The target was FAD synthase (ribL) from Halorubrum lacusprofundi: MTRVVAQGTFDLLHPGHVHYLEDAATYGDELHAIVARRTNVTHKPAPILCAEQRRDMVAALTAVDEAHLGHPEDVFVPIQRLDPDVIVLGFDQHHDEADIAAALAERGIDCRVERASGRDPRYEDELLSSGDIVDRILKQRGSDCDGAREGQR

The starting binder was an antibody Fv: VH: EVQLVQSGAEVKKPGESLKISCKGSGYSFTVYWIGWVRQMPGKGLEWMGFIYPADSDTHYSPSFQGQVTISADKSISTAYLQWSSLKASDTAMYYCAKPWRFGNRTPFDYWGQGTLVTVSS VL: DIVMTQSPDSLAVSLGERATINCKSSKSILYSDHNKNYLAWYQQKPGQPPKLLIYWASTLESGVPDRFSGSGSGTDFTLTISSLQAEDVAVYYCQQYYRLPHTFGQGTKVEIK

Folding the sequences together gives this model.
Amino acid sequence: MTRVVAQGTFDLLHPGHVHYLEDAATYGDELHAIVARRTNVTHKPAPILCAEQRRDMVAALTAVDEAHLGHPEDVFVPIQRLDPDVIVLGFDQHHDEADIAAALAERGIDCRVERASGRDPRYEDELLSSGDIVDRILKQRGSDCDGAREGQR
Amino acid sequence: EVQLVQSGAEVKKPGESLKISCKGSGYSFTVYWIGWVRQMPGKGLEWMGFIYPADSDTHYSPSFQGQVTISADKSISTAYLQWSSLKASDTAMYYCAKPWRFGNRTPFDYWGQGTLVTVSS
Amino acid sequence: DIVMTQSPDSLAVSLGERATINCKSSKSILYSDHNKNYLAWYQQKPGQPPKLLIYWASTLESGVPDRFSGSGSGTDFTLTISSLQAEDVAVYYCQQYYRLPHTFGQGTKVEIK
């Protein structure tokens, strides 16, 4: 039985997330997704949705066998708990495969590190990041004022 | 050396609460699942559930879901099995046990000595 | 839940003779791609906790005498004691650890005839 782990923020779900998880699932028999806690998202804006909601949305995806909350202090806790055979990094994730492999080996986790393929846009107006979705919302709705939104703005 | 040391025998009445303990030593307590197994007098072994102490991820057998609480205090390397209201049918030997590998894909190779719980009016 | 059924419930065997215990699972516990059966055998002597004898259906735990052996695949498994010794008088349990809950068989008591 080959257990695969994928990890990400998975805030506002988009086709890039679905592609990543589907690609990760091809590496084994069980795909476990770890949803990062807000405190562990340091290289980009904080997620819009709470971790539990993001976990539940990811768990509903056909490619995902089980979804888990990340640990608030040590991202390797759920990884060691699962003892996976393969970890698949997202296409754009900034982590070095070698550095991740070294950290896993340090903890006694016998695990191969892979990287998922990217997803090209398929539609003219397709959004492939949570940030792009947030930007679209702000552009279209972010200037509404409380008491004046019916008259302007 | 790896040891699982359980709390002593208990004699209780129906309706009383109880919390029994299992202290692990000689290994990294927080990174191995620790499970509980019931054995009623003259009966076989029953898998009750287990907990991962590092994050308290807990799974129960359907027969025990809602009947007991499994918990852990990682600061003192101790797992617990707890009843809010004991029944006479809870009379049994209770073992804690751990696998030899991380994850939940290896069997129990280390066992506590057992805690006998007797519930009678 | 995967149900584990042992047979016989009890077994009386003369010293030095072969003892055979069967265990059947209600669903396959084999990962065929990895050829691993997620089955363990335990020995429990009176007043003692269980002791692991065999894991992955046929791999002997360290310190276990080689008169013990495990065999079988998929749903049908066997524990064999090739030459029964006095210290082998115990109850024997199979357990699957393929899917939660990790169910045990009901046990087989082995006695000297």

Heavy- and light-chain residues carry the prefixes H: and L: and are numbered sequentially along each chain. Target residues have no prefix. All structures and binding outcomes here were computed, and none was tested by experiment.

The site centered on a helical stretch bearing Val77, Gln80 and Arg81, which faced the first two heavy-chain binding loops. The third heavy-chain loop reached Asp83, Asp85, Gly108 and the strand residue Arg3, while the light chain rested against Met1.

## Design 1: H:Val31 and H:Tyr52

The first design put threonine in place of H:Val31 and phenylalanine in place of H:Tyr52. Predicted affinity improved, making this the baseline.

In CDR-H1, valine had rested against Gln80, which threonine only grazed. In CDR-H2, losing the tyrosine hydroxyl cost a hydrogen bond to the Arg81 backbone, but the ring now lay against Val77 and Gln80 as well as Arg81. H:Phe102 also reached Ile109, and H:Gly103 formed a backbone-to-backbone hydrogen bond with Gln80. Closer seating may explain the gain, though neither change can be credited alone.

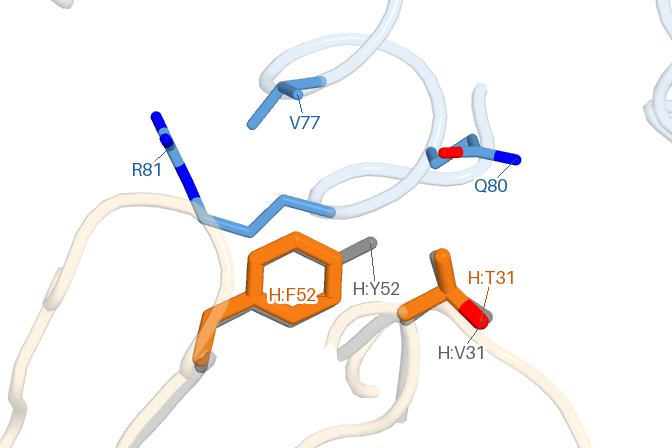
Phenylalanine in place of H:Tyr52 and threonine in place of H:Val31, with old side chains gray, new ones orange, and target Val77, Gln80 and Arg81 blue. Each close-up shows one of several predicted models, with close polar atoms joined by dashes; the description keeps to bonds found in a majority of the models.

## Design 2: H:Phe52 and L:His34

With tyrosine in place of both H:Phe52 and L:His34, the baseline remained by far the better predicted binder. The phenylalanine had lain along the helix, while the CDR-L1 histidine had only brushed Thr2. The variant could not be placed reliably on the target, and either change could have been responsible.

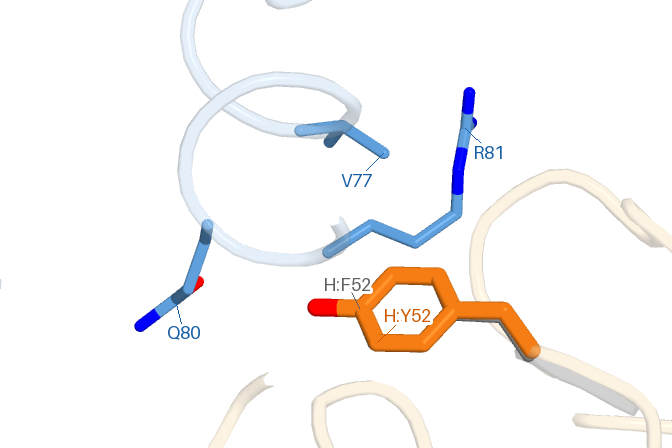
Tyrosine in place of H:Phe52, with Val77, Gln80 and Arg81.

## Design 3: H:Asp55

The variant with asparagine in place of H:Asp55 was predicted to perform far worse than the baseline. This CDR-H2 aspartate had touched Val77 and formed a salt bridge with Arg81, whereas asparagine gave no dependable binding arrangement. The two side chains are similar in size, which points to the lost negative charge.

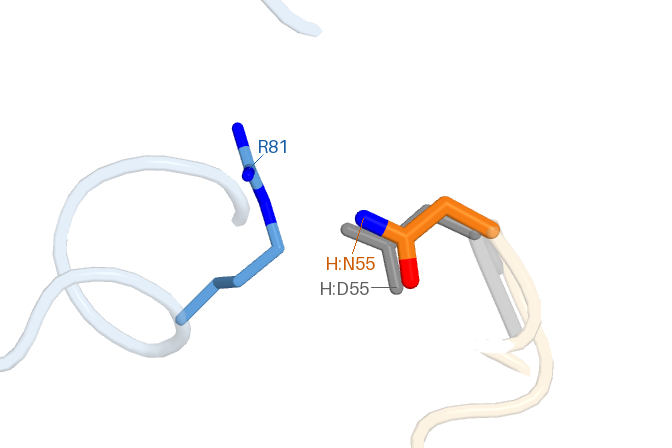
Asparagine in place of H:Asp55, with Arg81 and the old binder overlaid on the new pose.

## Design 4: H:Phe52 and H:Gly103

Predicted affinity fell sharply with tyrosine in place of H:Phe52 and asparagine in place of H:Gly103. Both original residues had met Gln80, one through its ring and the other through the CDR-H3 backbone. The new complex was too uncertain to interpret, and this pairing could not separate the two effects.

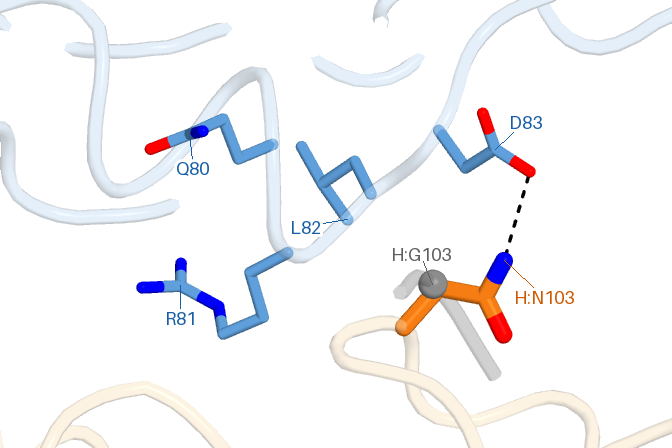
Asparagine in place of H:Gly103, with Gln80, Arg81, Leu82 and Asp83.

## Design 5: L:His34

Threonine in place of L:His34 sent predicted binding far below the baseline. The variant had no trustworthy position on the target, a loss that the histidine's faint contact with Thr2 did not explain.

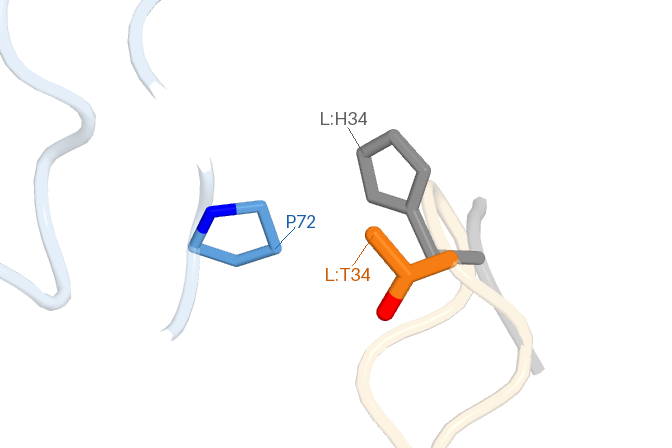
Threonine in place of L:His34, with Pro72 and the old binder overlaid on the new pose.

## Design 6: H:Trp33 and H:Phe52

When phenylalanine went in place of H:Trp33 and tyrosine in place of H:Phe52, binding was expected to drop steeply. The CDR-H1 tryptophan had pressed against Arg81 and hydrogen-bonded to its backbone, a bond that a phenylalanine side chain cannot make. No convincing complex emerged.

All three designs restoring tyrosine at H:52 had fared badly, but each carried a second change, so the case against tyrosine was only suggestive.

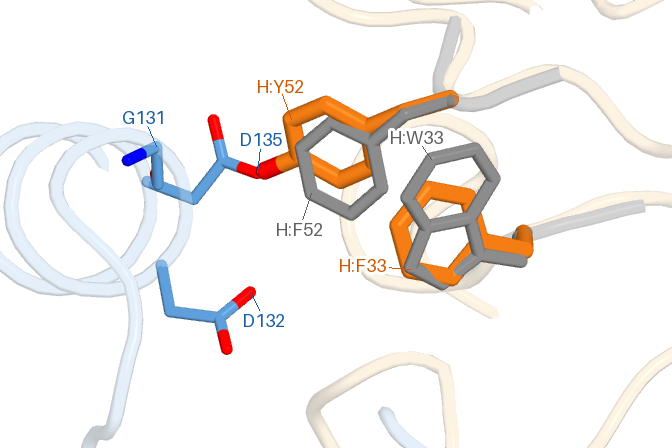
Phenylalanine in place of H:Trp33 and tyrosine in place of H:Phe52, with Gly131, Asp132, Asp135 and the old binder overlaid on the new pose.

## Design 7: H:Asn104

Next came aspartate in place of H:Asn104. Predicted affinity improved slightly, and the change joined the baseline.

This CDR-H3 asparagine had hydrogen-bonded to Arg3, and aspartate turned that contact into a salt bridge. Adding a complementary charge with little change in shape probably supplied the small gain. L:Tyr31 also picked up a hydrogen bond to the Met1 backbone.

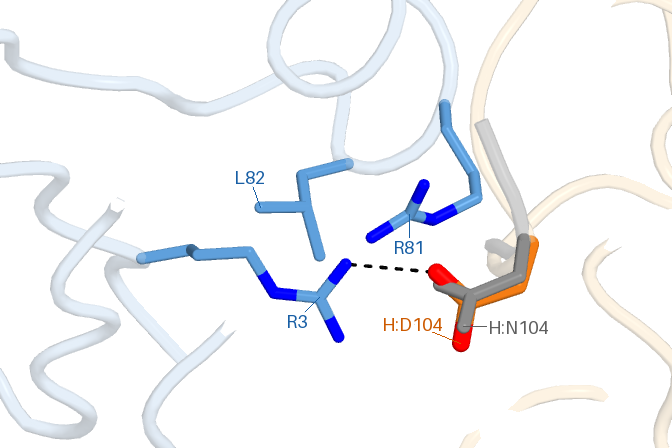
Aspartate in place of H:Asn104, with Arg3, Arg81 and Leu82.

## Design 8: H:Phe52

Leucine in place of H:Phe52 left the baseline much the stronger predicted binder. The ring had been lying against Gln80 and Arg81, and without it the binder's placement became uncertain. Leucine is also hydrophobic, so phenylalanine's broad, flat shape seemed to matter.

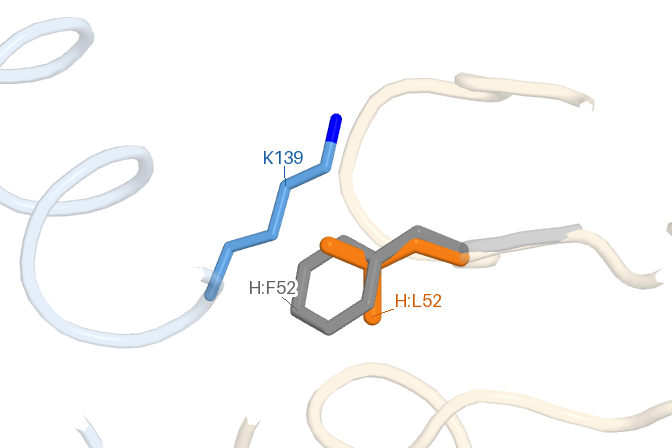
Leucine in place of H:Phe52, with Lys139 and the old binder overlaid on the new pose.

## Design 9: H:Gly103

With asparagine in place of H:Gly103 as its only change, this variant performed far worse than the baseline in the predictions. Glycine had bonded to Gln80 backbone to backbone, while asparagine yielded no reliable complex. That close approach may leave no room for a side chain, or may require a backbone bend that glycine adopts more easily.

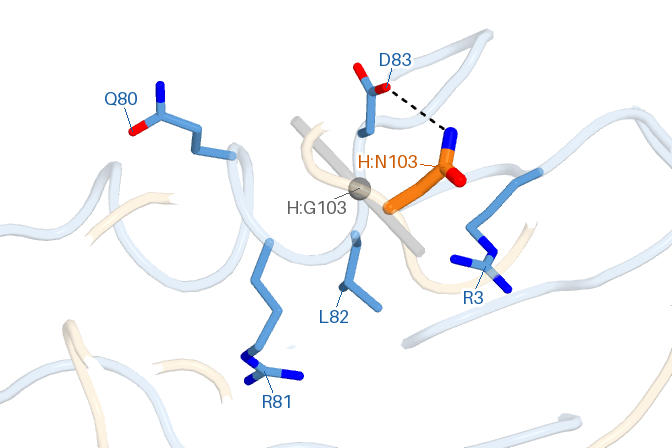
Asparagine in place of H:Gly103, with Arg3 and Gln80 through Asp83.

## Design 10: H:His59

Predicted affinity was about the same with glycine in place of H:His59, and the baseline was kept. Neither residue made a lasting target contact from this CDR-H2 position, which suggested that histidine contributed little.

The light chain's contacts did shift. L:Tyr98 took over the Met1 backbone hydrogen bond from L:Tyr31, which also lost its bond to the Thr2 backbone and settled against Asp85. L:Asp33 no longer sat near the similarly charged Asp29.

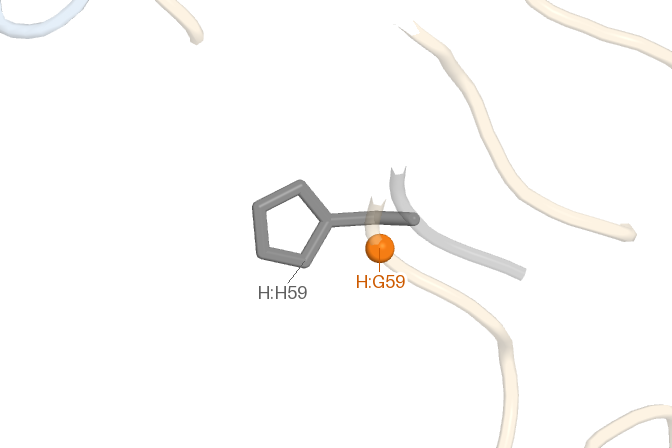
Glycine in place of H:His59, with no target residue close enough to draw.

## Design 11: H:His59

Arginine in place of H:His59 lifted predicted binding far above the baseline, and the change was carried forward. Where histidine had found no steady partner, the long, positive side chain formed a salt bridge with Glu66 on a target strand. This apparently outweighed its nearness to the positive Arg81.

L:Tyr98 again gained the Met1 bond, L:Tyr31 lost both bonds to the target backbone, and L:Asp33 parted from Asp29. Glycine had produced those shifts without benefit, leaving the salt bridge as the likeliest explanation.

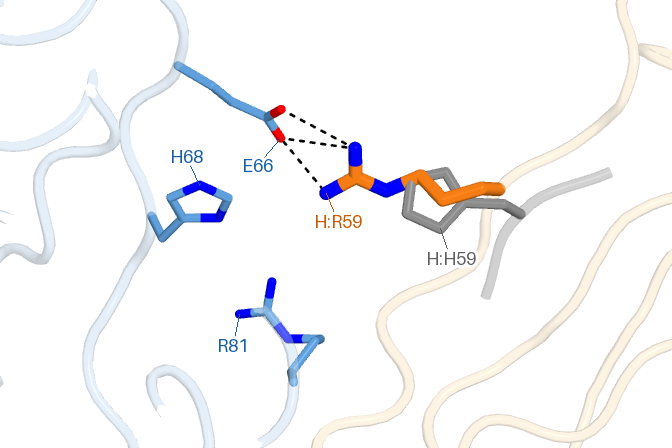
Arginine in place of H:His59, with Glu66, His68 and Arg81.

## Design 12: H:Phe102

With alanine in place of H:Phe102, binding was predicted to fall a long way. The CDR-H3 ring had spanned Gln80, Asp83, Gly108 and Ile109, whereas alanine only skimmed the first two. H:Gly103 also lost its bond to Gln80, H:Ala54 its backbone hydrogen bond to His71, and H:Phe52 its contact with Val77. The ring therefore seemed to help seat two binding loops.

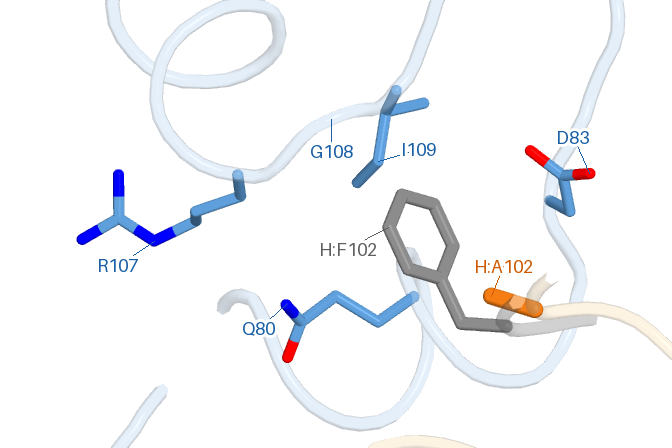
Alanine in place of H:Phe102, with Gln80, Asp83, Arg107, Gly108 and Ile109.

## Design 13: H:Trp33

This design put aspartate in place of H:Trp33. Predicted affinity worsened greatly, and no credible pose remained. An acid near Arg81 might look attractive, but aspartate offers neither tryptophan's broad surface nor its hydrogen-bond donor. The phenylalanine in design 6 also lacked that donor, consistent with a role for the bond to Arg81's backbone.

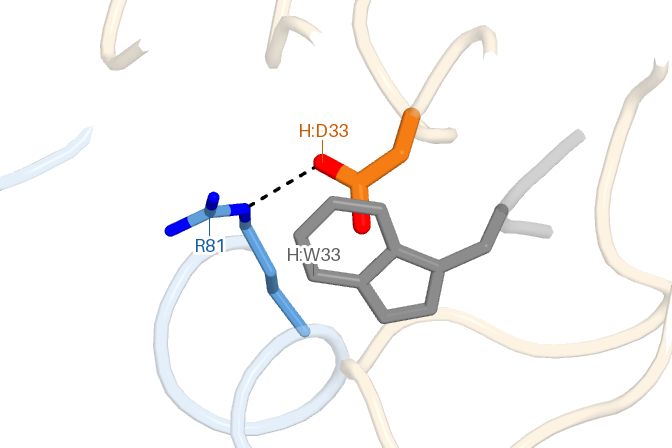
Aspartate in place of H:Trp33, with Arg81.

## Design 14: L:Tyr31

With phenylalanine in place of L:Tyr31, the variant roughly matched the baseline in predicted binding, and the change was not kept. Hydrogen bonds to Thr2 and Asp85 disappeared, but the CDR-L1 ring still lay against both residues and Met1. The hydroxyl apparently added little.

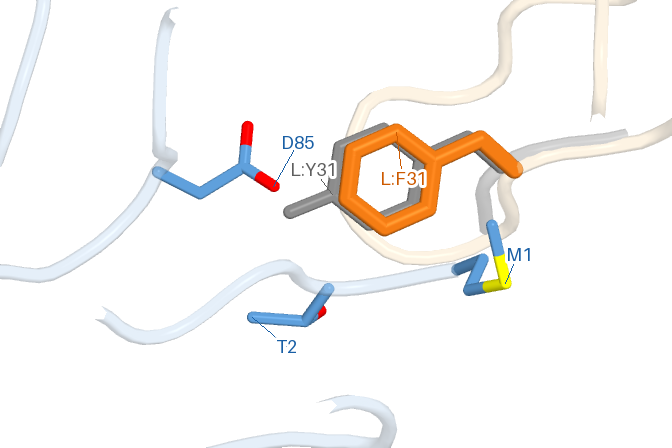
Phenylalanine in place of L:Tyr31, with Met1, Thr2 and Asp85.

## What the target wants

Design 11 was the best overall, with far better predicted binding than the start. It carried H:Thr31, H:Phe52, H:Arg59 and H:Asp104: VH: EVQLVQSGAEVKKPGESLKISCKGSGYSFTTYWIGWVRQMPGKGLEWMGFIFPADSDTRYSPSFQGQVTISADKSISTAYLQWSSLKASDTAMYYCAKPWRFGDRTPFDYWGQGTLVTVSS VL: DIVMTQSPDSLAVSLGERATINCKSSKSILYSDHNKNYLAWYQQKPGQPPKLLIYWASTLESGVPDRFSGSGSGTDFTLTISSLQAEDVAVYYCQQYYRLPHTFGQGTKVEIK

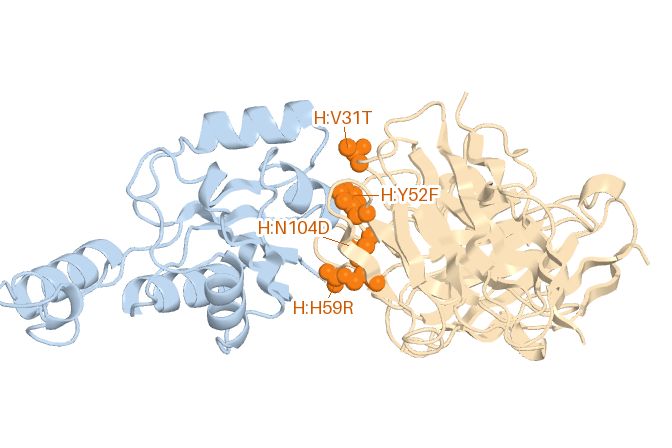
The final complex, with the target pale blue, the binder pale orange and side chains that differ from the start as orange spheres.

The predictions favored an aromatic core around the target helix and neighboring loops: tryptophan at H:33 and phenylalanine at H:52 and H:102, with glycine at H:103 meeting the Gln80 backbone. Around that core, they favored complementary charges, with H:Asp55 facing Arg81, H:Arg59 reaching Glu66 and, more modestly, H:Asp104 meeting Arg3. H:Asp57, H:Arg101 and H:Arg105 also formed salt bridges but were never varied. Either tyrosine or phenylalanine served at L:31.

The predictions argued against shrinking the core aromatics, neutralizing H:Asp55 or crowding H:103 with asparagine. They also favored leaving L:His34 alone despite its slight contact and, less certainly, avoiding tyrosine at H:52.